The target is an anti-sigma factor antagonist from Bacteroidota: MSFSTKKYDNYTLIVFSTDKLDAVVSPDLKAELVLINKGGEKNILIDLTSVKYCDSSGLSALLIGNRLCKEASGSFILSCLQASVQKLIVISQLDSVLTITPTLPEAIDLLFMEEIERDLDLGDLDD

The starting binder is a nanobody: QVQLQESGGGLVQPGGSLRLSCAASGFTLSDHYMYWVRQAPEKGLEWVSTINPDSGKTYYKDSVKGRFTVSRDNAKNTLYLQMNSLKPEDAAQYYCAKKQTLYDDPTGIVYRYLYRGQGTQVTVSS

The predicted pose of the binder on its target:
């Protein structure tokens, strides 16, 4: 399997076991993201530790996940990006669109914070 | 360098009071939403209180309303949490926190994350 999903109380975690997020993996990932969203989960965390390569097909799948969570007033957070994937996101000008943390624990903390901000309807300024 | 240092925790009997402090450096407290959050052993983070930038409007978790007061001293760049009428369920590691952006120079990526200090322990004997 190219990735696994784990359901937690406040989010669903996707962890890759393959080193490529490409056209081979992308259709299955898109389908899983849609299923998670239709199941009522608005918060998705993605652990990209194993991923050494991502192409435009892989980015398209991540952007679909981002849109699904945004439309549900939830969070879509990427973590553990290797340098090659980081550079692709920057070159594609998606670093302002996608939310990224260095590690998974930091993504969990950020989700916690984003839920508070949404619940309190706080201002939208980031540091 | 952004830093947060919590202090003022300790052991207190039910019904007692503590005042927590959070000394901030590397940024101006009043420019940011500041949070008090807490974590009991083997549990997730729990939100306690928020104070807005500039205006200083305050928000509280329902279970602490009327007992806890968040405040800041802009001259000392220090955040406070006055905790009164403490209950055993308030026992936790307490952190002050802010949303932080970090630029990763080698790749140009911008990270967003919750920054918190090392925390201070509050223990309430039952």
């Amino acid at each position: 399997m190219s990735f696994s999903t784990k359901k937690y109380d406040n989010y669903t975690l996707i962890v890759f076991s393959t080193d490529k997020l490409d056209a081979v993996v992308s259709p299955d990932l898109k389908a899983e993201l849609v299923l998670i969203n239709k199941g009522g989960e608005k918060n998705i965390l993605i652990d990209l530790t194993s991923v050494k390569y991502c192409d435009s097909s892989g980015l398209s799948a991540l952007l679909i996940g981002n849109r699904l969570c945004k439309e549900a007033s939830g969070s879509f957070i990427l973590s553990c990006l290797q340098a090659s994937v980081q550079k692709l996101i920057v070159i594609s000008q998606l670093d302002s669109v996608l939310t990224i943390t260095p590690t998974l624990p930091e993504a969990i903390d950020l989700l916690f914070m984003e839920e508070i901000e949404r619940d309190l309807d706080l201002g939208d300024l980031d540091d | 360098q952004v830093q947060l240092q919590e202090s003022g925790g300790g052991l207190v009997q039910p019904g007692g009071s503590l005042r927590l402090s959070c000394a901030a450096s590397g940024f101006t407290l009043s420019d940011h939403y500041m949070y008090w959050v807490r974590q009991a052993p083997e549990k997730g983070l729990e939100w306690v209180s928020t104070i807005n930038p500039d205006s200083g409007k305050t928000y509280y978790k329902d279970s602490v309303k009327g007992r806890f007061t968040v405040s800041r001293d802009n001259a000392k760049n220090t955040l406070y949490l006055q905790m009164n009428s403490l209950k055993p369920e308030d026992a936790a590691q307490y952190y002050c926190a802010k949303k932080q952006t970090l630029y990763d120079d080698p790749t140009g990526i911008v990270y967003r994350y919750l920054y918190r200090g090392q925390g201070t322990q509050v223990t309430v004997s039952s």

The site centres on a target helix carrying nonpolar Phe112, Met113, Ile116 and Leu120 alongside acidic Asp109 and Glu117. The nanobody covers it with framework and CDR residues. Its CDR3 also reaches the target's strand at Ile100 and another helix around Gln86, while CDR1 lies by the target's tail, Leu122 to Asp127.

Residues are numbered sequentially along each chain, without an antibody numbering scheme. Every mutation is in the binder, and each mutant is compared with the working design, the best so far. All structures and binding effects here are computed, and would need experiments to confirm them.

## Positions 32 and 101

Does H32F/T101F compromise binding? Yes, predicted binding falls. His32 in CDR1 and Thr101 in CDR3 both start against target Asp127. Phe32 finds no lasting partner, while Phe101 lies against target Asp126 and Asp127. Two hydrogen bonds disappear: binder Tyr35 to target Glu117, and the backbone bond from binder Arg112 to target Ile100. Nonpolar rings may suit the acidic tail poorly, though this pair cannot show which mutation matters.

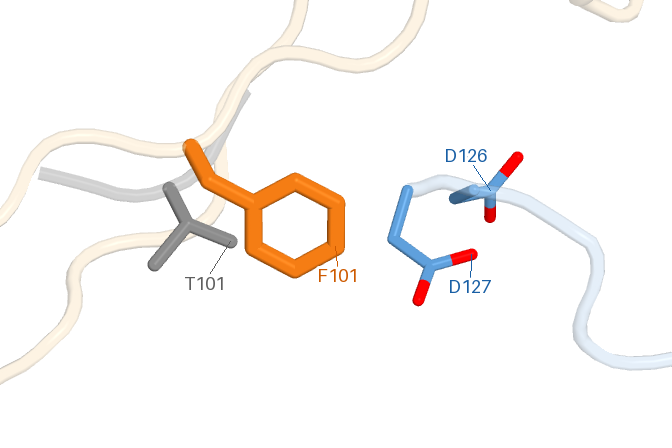
T101F is shown by target Asp126 and Asp127, with the old side chain gray, the new one orange and target residues blue. Each close-up shows one of several predicted models, with close polar atoms joined by dashes; the text goes by what most predictions agree on, which may be fewer bonds.

## Position 114

Is L114N an upgrade over the working design? No, it is a large predicted downgrade. Leu114 in CDR3 rests on Asp109 and Met113 of the target's central helix. With asparagine, the nanobody cannot be placed reliably, so its new contacts are unknown. A polar amide is probably a poor substitute for leucine's nonpolar surface here.

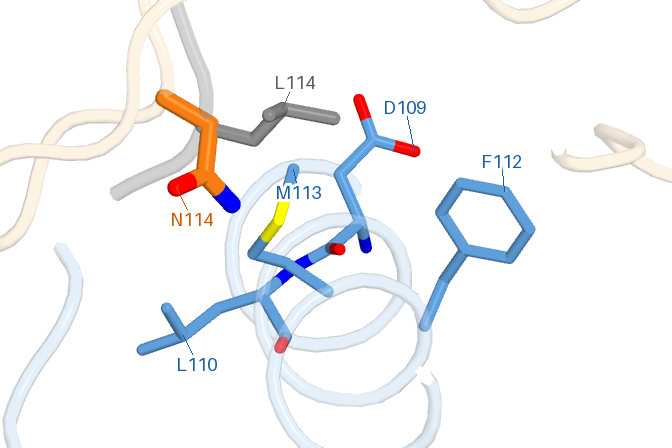
L114N is overlaid on the working design's pose, beside target Asp109, Phe112 and Met113.

## Positions 52 and 99

Is the N52F/K99L mutant a stronger binder or a weaker one? It is predicted to be weaker. CDR2 position 52 only grazes the target with either side chain. In CDR3, Leu99 touches target Met113 but cannot make Lys99's salt bridge to target Glu117. Binder Thr50 gains a contact, while binder Tyr33, Val37 and Tyr59 lose packing. The missing charge pair is a plausible cause, although K99L is not tested alone.

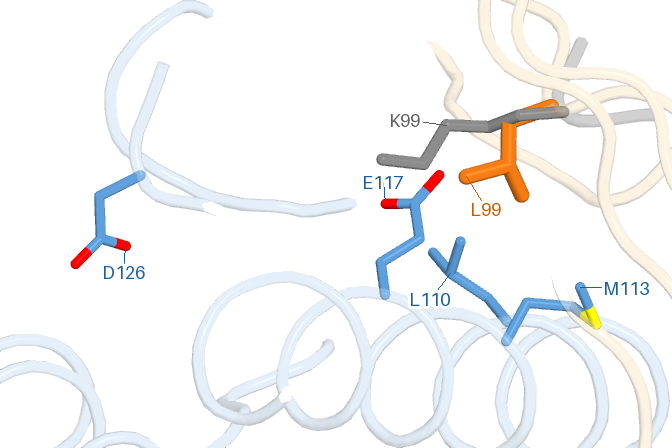
K99L is shown with target Met113 and Glu117.

## Positions 33 and 101

Does Y33S/T101S compromise binding? No, modelled binding is about the same, and the working design stays. Tyr33 in CDR1 leans on target Leu122, and Thr101 on target Asp127, whereas the serines merely brush the tail. Those contacts appear dispensable.

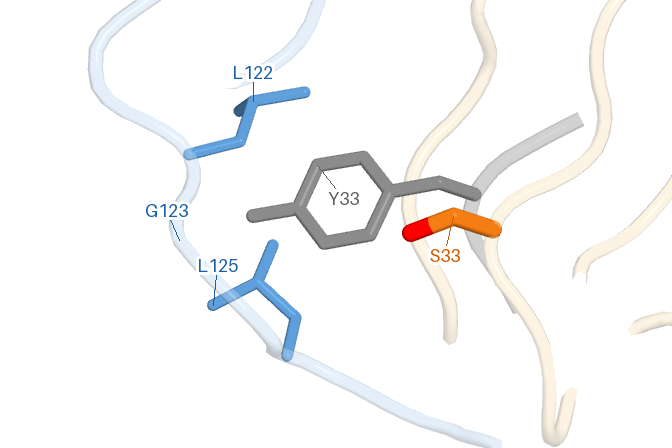
Y33S is shown with target Leu122, Gly123 and Leu125.

## Positions 99 and 100

Is K99Y/Q100M an upgrade? No, the prediction is a steep downgrade. Binder Lys99 pairs with target Glu117, while its CDR3 neighbour Gln100 hardly reaches target Asp127. The mutant yields no trustworthy complex to inspect. Losing the lysine again accompanies a setback, but tyrosine's bulk or the methionine could also contribute.

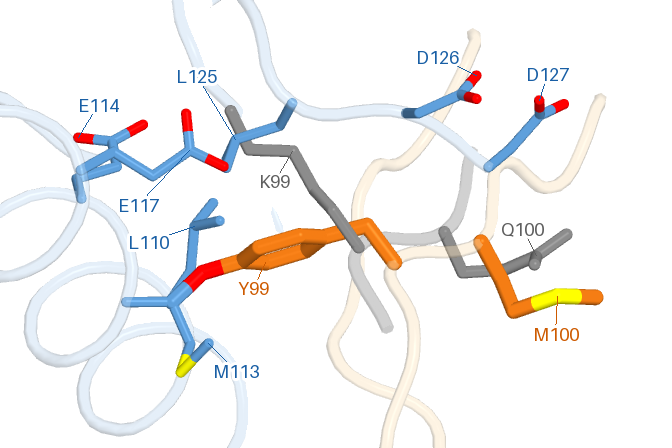
K99Y/Q100M is shown near target Met113, Glu117 and Asp127.

## Position 109

Does I109W make a stronger binder or a weaker one? It is predicted to make a far weaker one. Ile109 in CDR3 nestles among target Gln86, Ile89, Val90 and Ile100, between helix and strand. Tryptophan leaves the binding arrangement uncertain. Since both side chains are hydrophobic, the likely problem is the size and shape of the double ring.

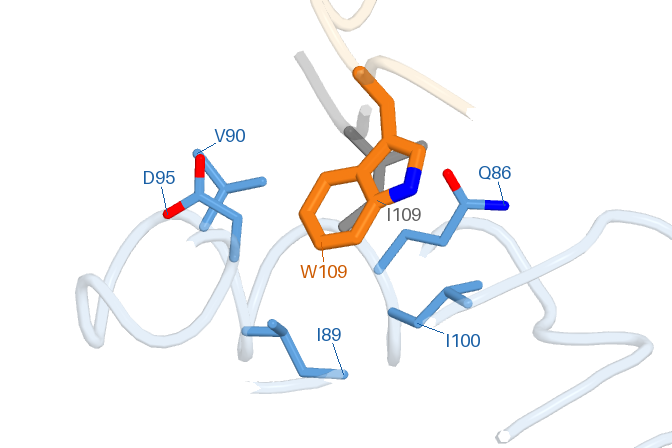
I109W is shown among target Gln86, Ile89, Val90 and Ile100.

## Position 101

Does T101Y compromise binding? Yes, computed binding weakens. Where threonine touches only target Asp127, tyrosine adds contact with target Asp126 and a hydrogen bond to Asp124. Yet binder Tyr35 and Arg112 lose their hydrogen bonds, as with H32F/T101F, and binder Ile109 parts from target Ile89. Since serine is tolerated, a large ring here seems to gain local contacts by disturbing the wider fit.

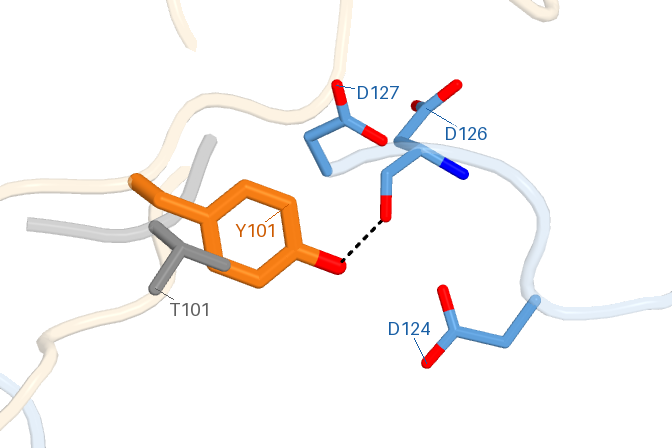
T101Y is shown with target Asp124, Asp126 and Asp127.

## Position 114 again

Is L114M an upgrade? Yes, it is a predicted upgrade, and it joins the working design. Methionine keeps leucine's contacts with target Asp109 and Met113 and also reaches Phe112. Together with the asparagine result, this suggests that the helix favors a nonpolar partner, with a longer, flexible chain fitting it better.

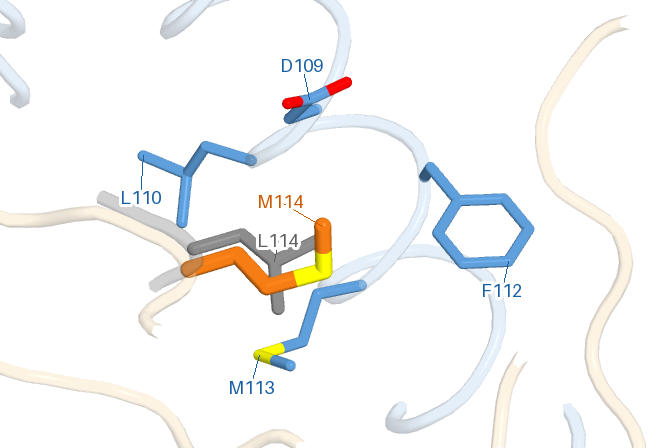
L114M is shown with target Asp109, Phe112 and Met113.

## Positions 33 and 52

Is the Y33E/N52F mutant stronger or weaker? Neither: it is expected to bind about equally, and is not kept. In the working design, Tyr33 touches target Leu122 and Leu125 and hydrogen-bonds to the Gly123 backbone. Glu33 instead sits near the like charge of target Glu117, and binder His32 and Tyr35 lose contacts, including Tyr35's hydrogen bond. Asn52 only skims target Leu122, whereas Phe52 settles on Leu120, possibly offsetting those losses.

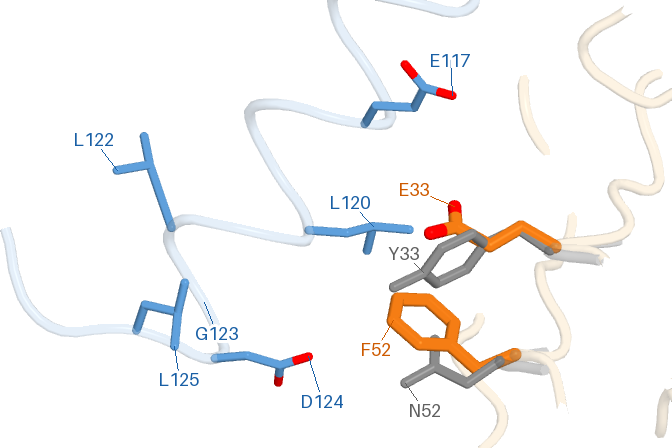
Y33E/N52F is shown with target Glu117, Leu120, Leu122 and Leu125.

## Position 59

Does Y59W compromise binding? No, predicted binding is essentially unchanged, so tyrosine stays. Either ring at this CDR2 position covers target Leu120 and Leu122, although binder His32 slips off target Asp127 in the mutant. The leucines seem to accept a larger aromatic without rewarding it.

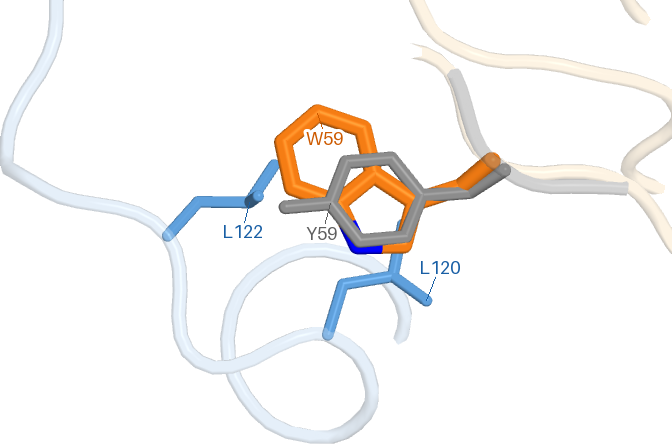
Y59W is shown with target Leu120 and Leu122.

## Position 112

Is R112F an upgrade? No, it is a major downgrade in modelled binding. This CDR3 residue keeps its backbone hydrogen bond to target Ile100, and the ring adds contact with target Leu110. Binder His32 leaves target Asp127, but that also happens harmlessly with Y59W, so the contacts do not explain the drop. Arginine's positive charge may matter against this acidic target.

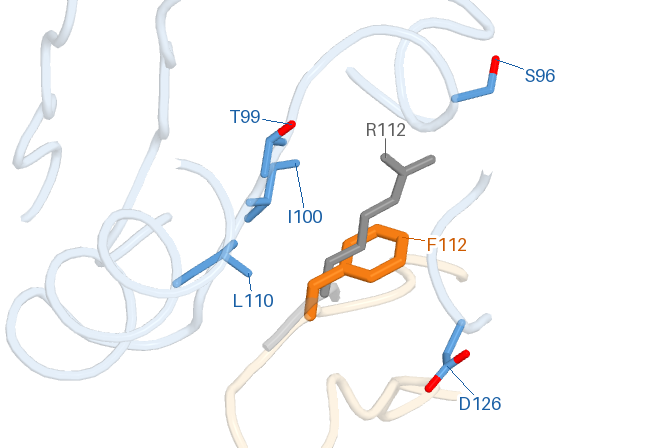
R112F is shown with target Ile100, Leu110 and Asp126.

## Positions 104 and 110

Does D104N/V110T give a stronger binder or a weaker one? It is predicted to give a stronger one, and both CDR3 mutations are carried forward. Asp104 has no stable contact, while Asn104 hydrogen-bonds to target Gln86. Position 110 stays at the fringe of target Asp95 and Ile100. The new bond, the removal of a negative charge or threonine's polarity could each help, and the pair does not separate them.

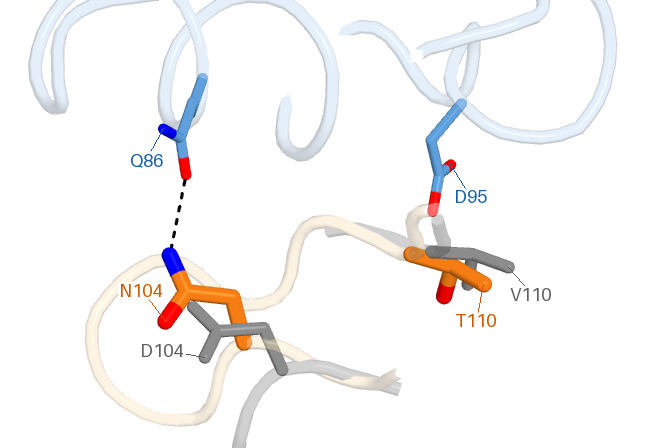
D104N/V110T is shown with target Gln86 and Asp95.

## Position 104

Does N104K compromise binding? Yes, binding is expected to suffer. Lysine gives up the bond to target Gln86 and finds no steady replacement. Binder Thr107 also loses its packing against target Ala83, Gln86 and Lys87, though binder Thr110 gains a hydrogen bond to target Asp95. The long, charged chain may unsettle this part of the loop.

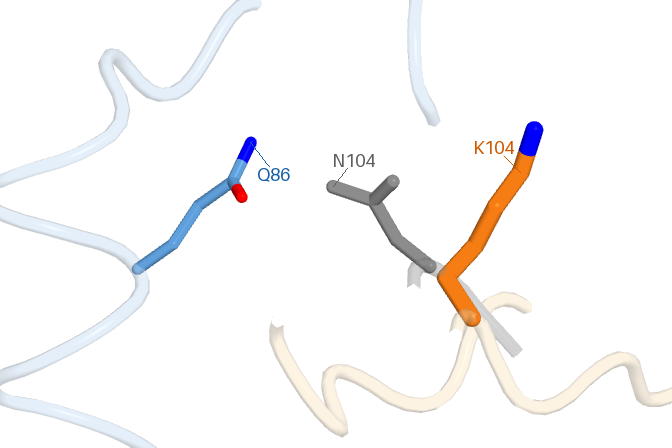
N104K is shown with target Gln86.

## Positions 33 and 112

Is Y33T/R112D an upgrade? No, it is a computed downgrade. Thr33 lacks tyrosine's hold on target Leu122, Gly123 and Leu125, and binder Tyr35 also loses Leu122. Asp112 preserves the backbone bond to target Ile100. Earlier mutants tolerate losing Tyr33 but not Arg112, which points tentatively to the arginine. Charge alone may not explain its role, since this reversal costs less than R112F does in an earlier design.

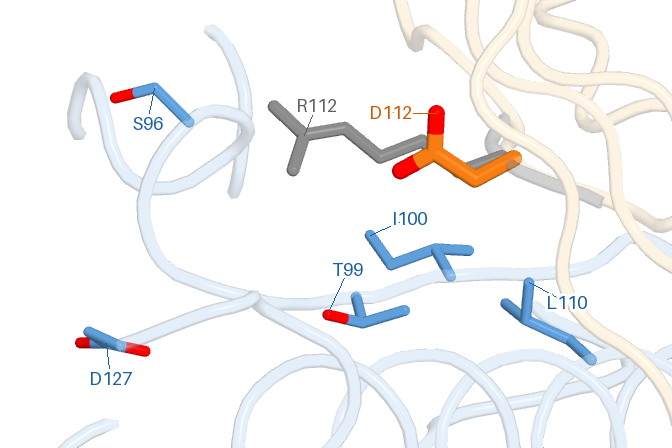
R112D is shown with target Ile100, Leu110 and Asp127.

## Position 108

Is the G108T mutant stronger or weaker? Neither: predicted binding is comparable, and glycine stays. Either residue at this CDR3 position only grazes target Val90 and Asp95. Binder Thr110 gains packing and hydrogen bonds with target Asp95, while binder Asn104 and Thr107 lose their bonds to target Gln86, and Thr107 leaves target Ala83. The loop appears to trade one set of contacts for another.

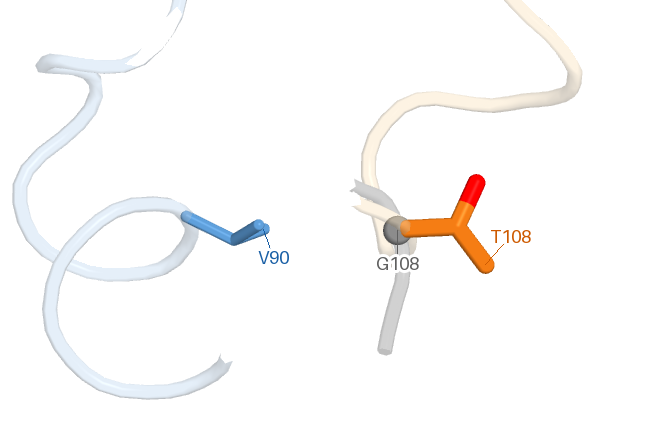
G108T is shown with target Val90.

## What the target favors

The best design carries D104N/V110T/L114M and is predicted to bind far better than the start, with a confidently modelled interface: QVQLQESGGGLVQPGGSLRLSCAASGFTLSDHYMYWVRQAPEKGLEWVSTINPDSGKTYYKDSVKGRFTVSRDNAKNTLYLQMNSLKPEDAAQYYCAKKQTLYNDPTGITYRYMYRGQGTQVTVSS

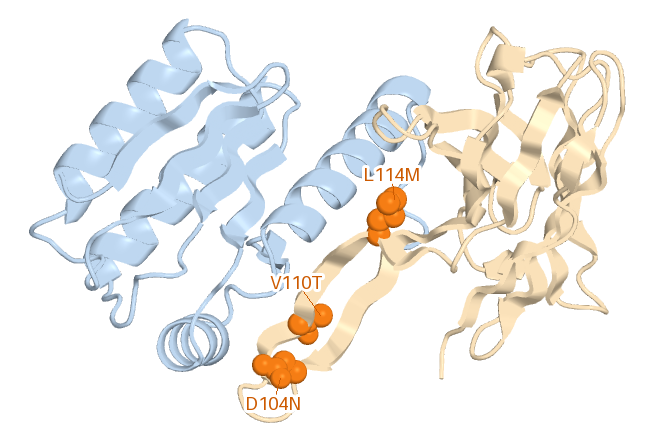
The final complex shows the target in pale blue and the binder in pale orange, with the mutated side chains as orange spheres.

The predictions favor nonpolar cover for the target's central helix, with flexible methionine at binder position 114 and either tyrosine or tryptophan at 59. Binder Tyr35, Val37, Leu45 and Trp47 complete that cover, and Arg116 pairs with target Asp109, though none of these is varied. Keeping binder Lys99 opposite target Glu117 also looks useful, on the evidence of double mutants.

Along the rest of CDR3, they favor compact, hydrophobic isoleucine at 109, arginine at 112, and neutral, polar Asn104 together with Thr110. Binder Thr107 and Tyr111, both untested, hydrogen-bond to target Gln86. Binder positions 33, 52 and 108 seem more forgiving.

The predictions discourage aromatic rings at binder position 101, lysine at 104, tryptophan at 109, asparagine at 114, and replacing Lys99 or Arg112.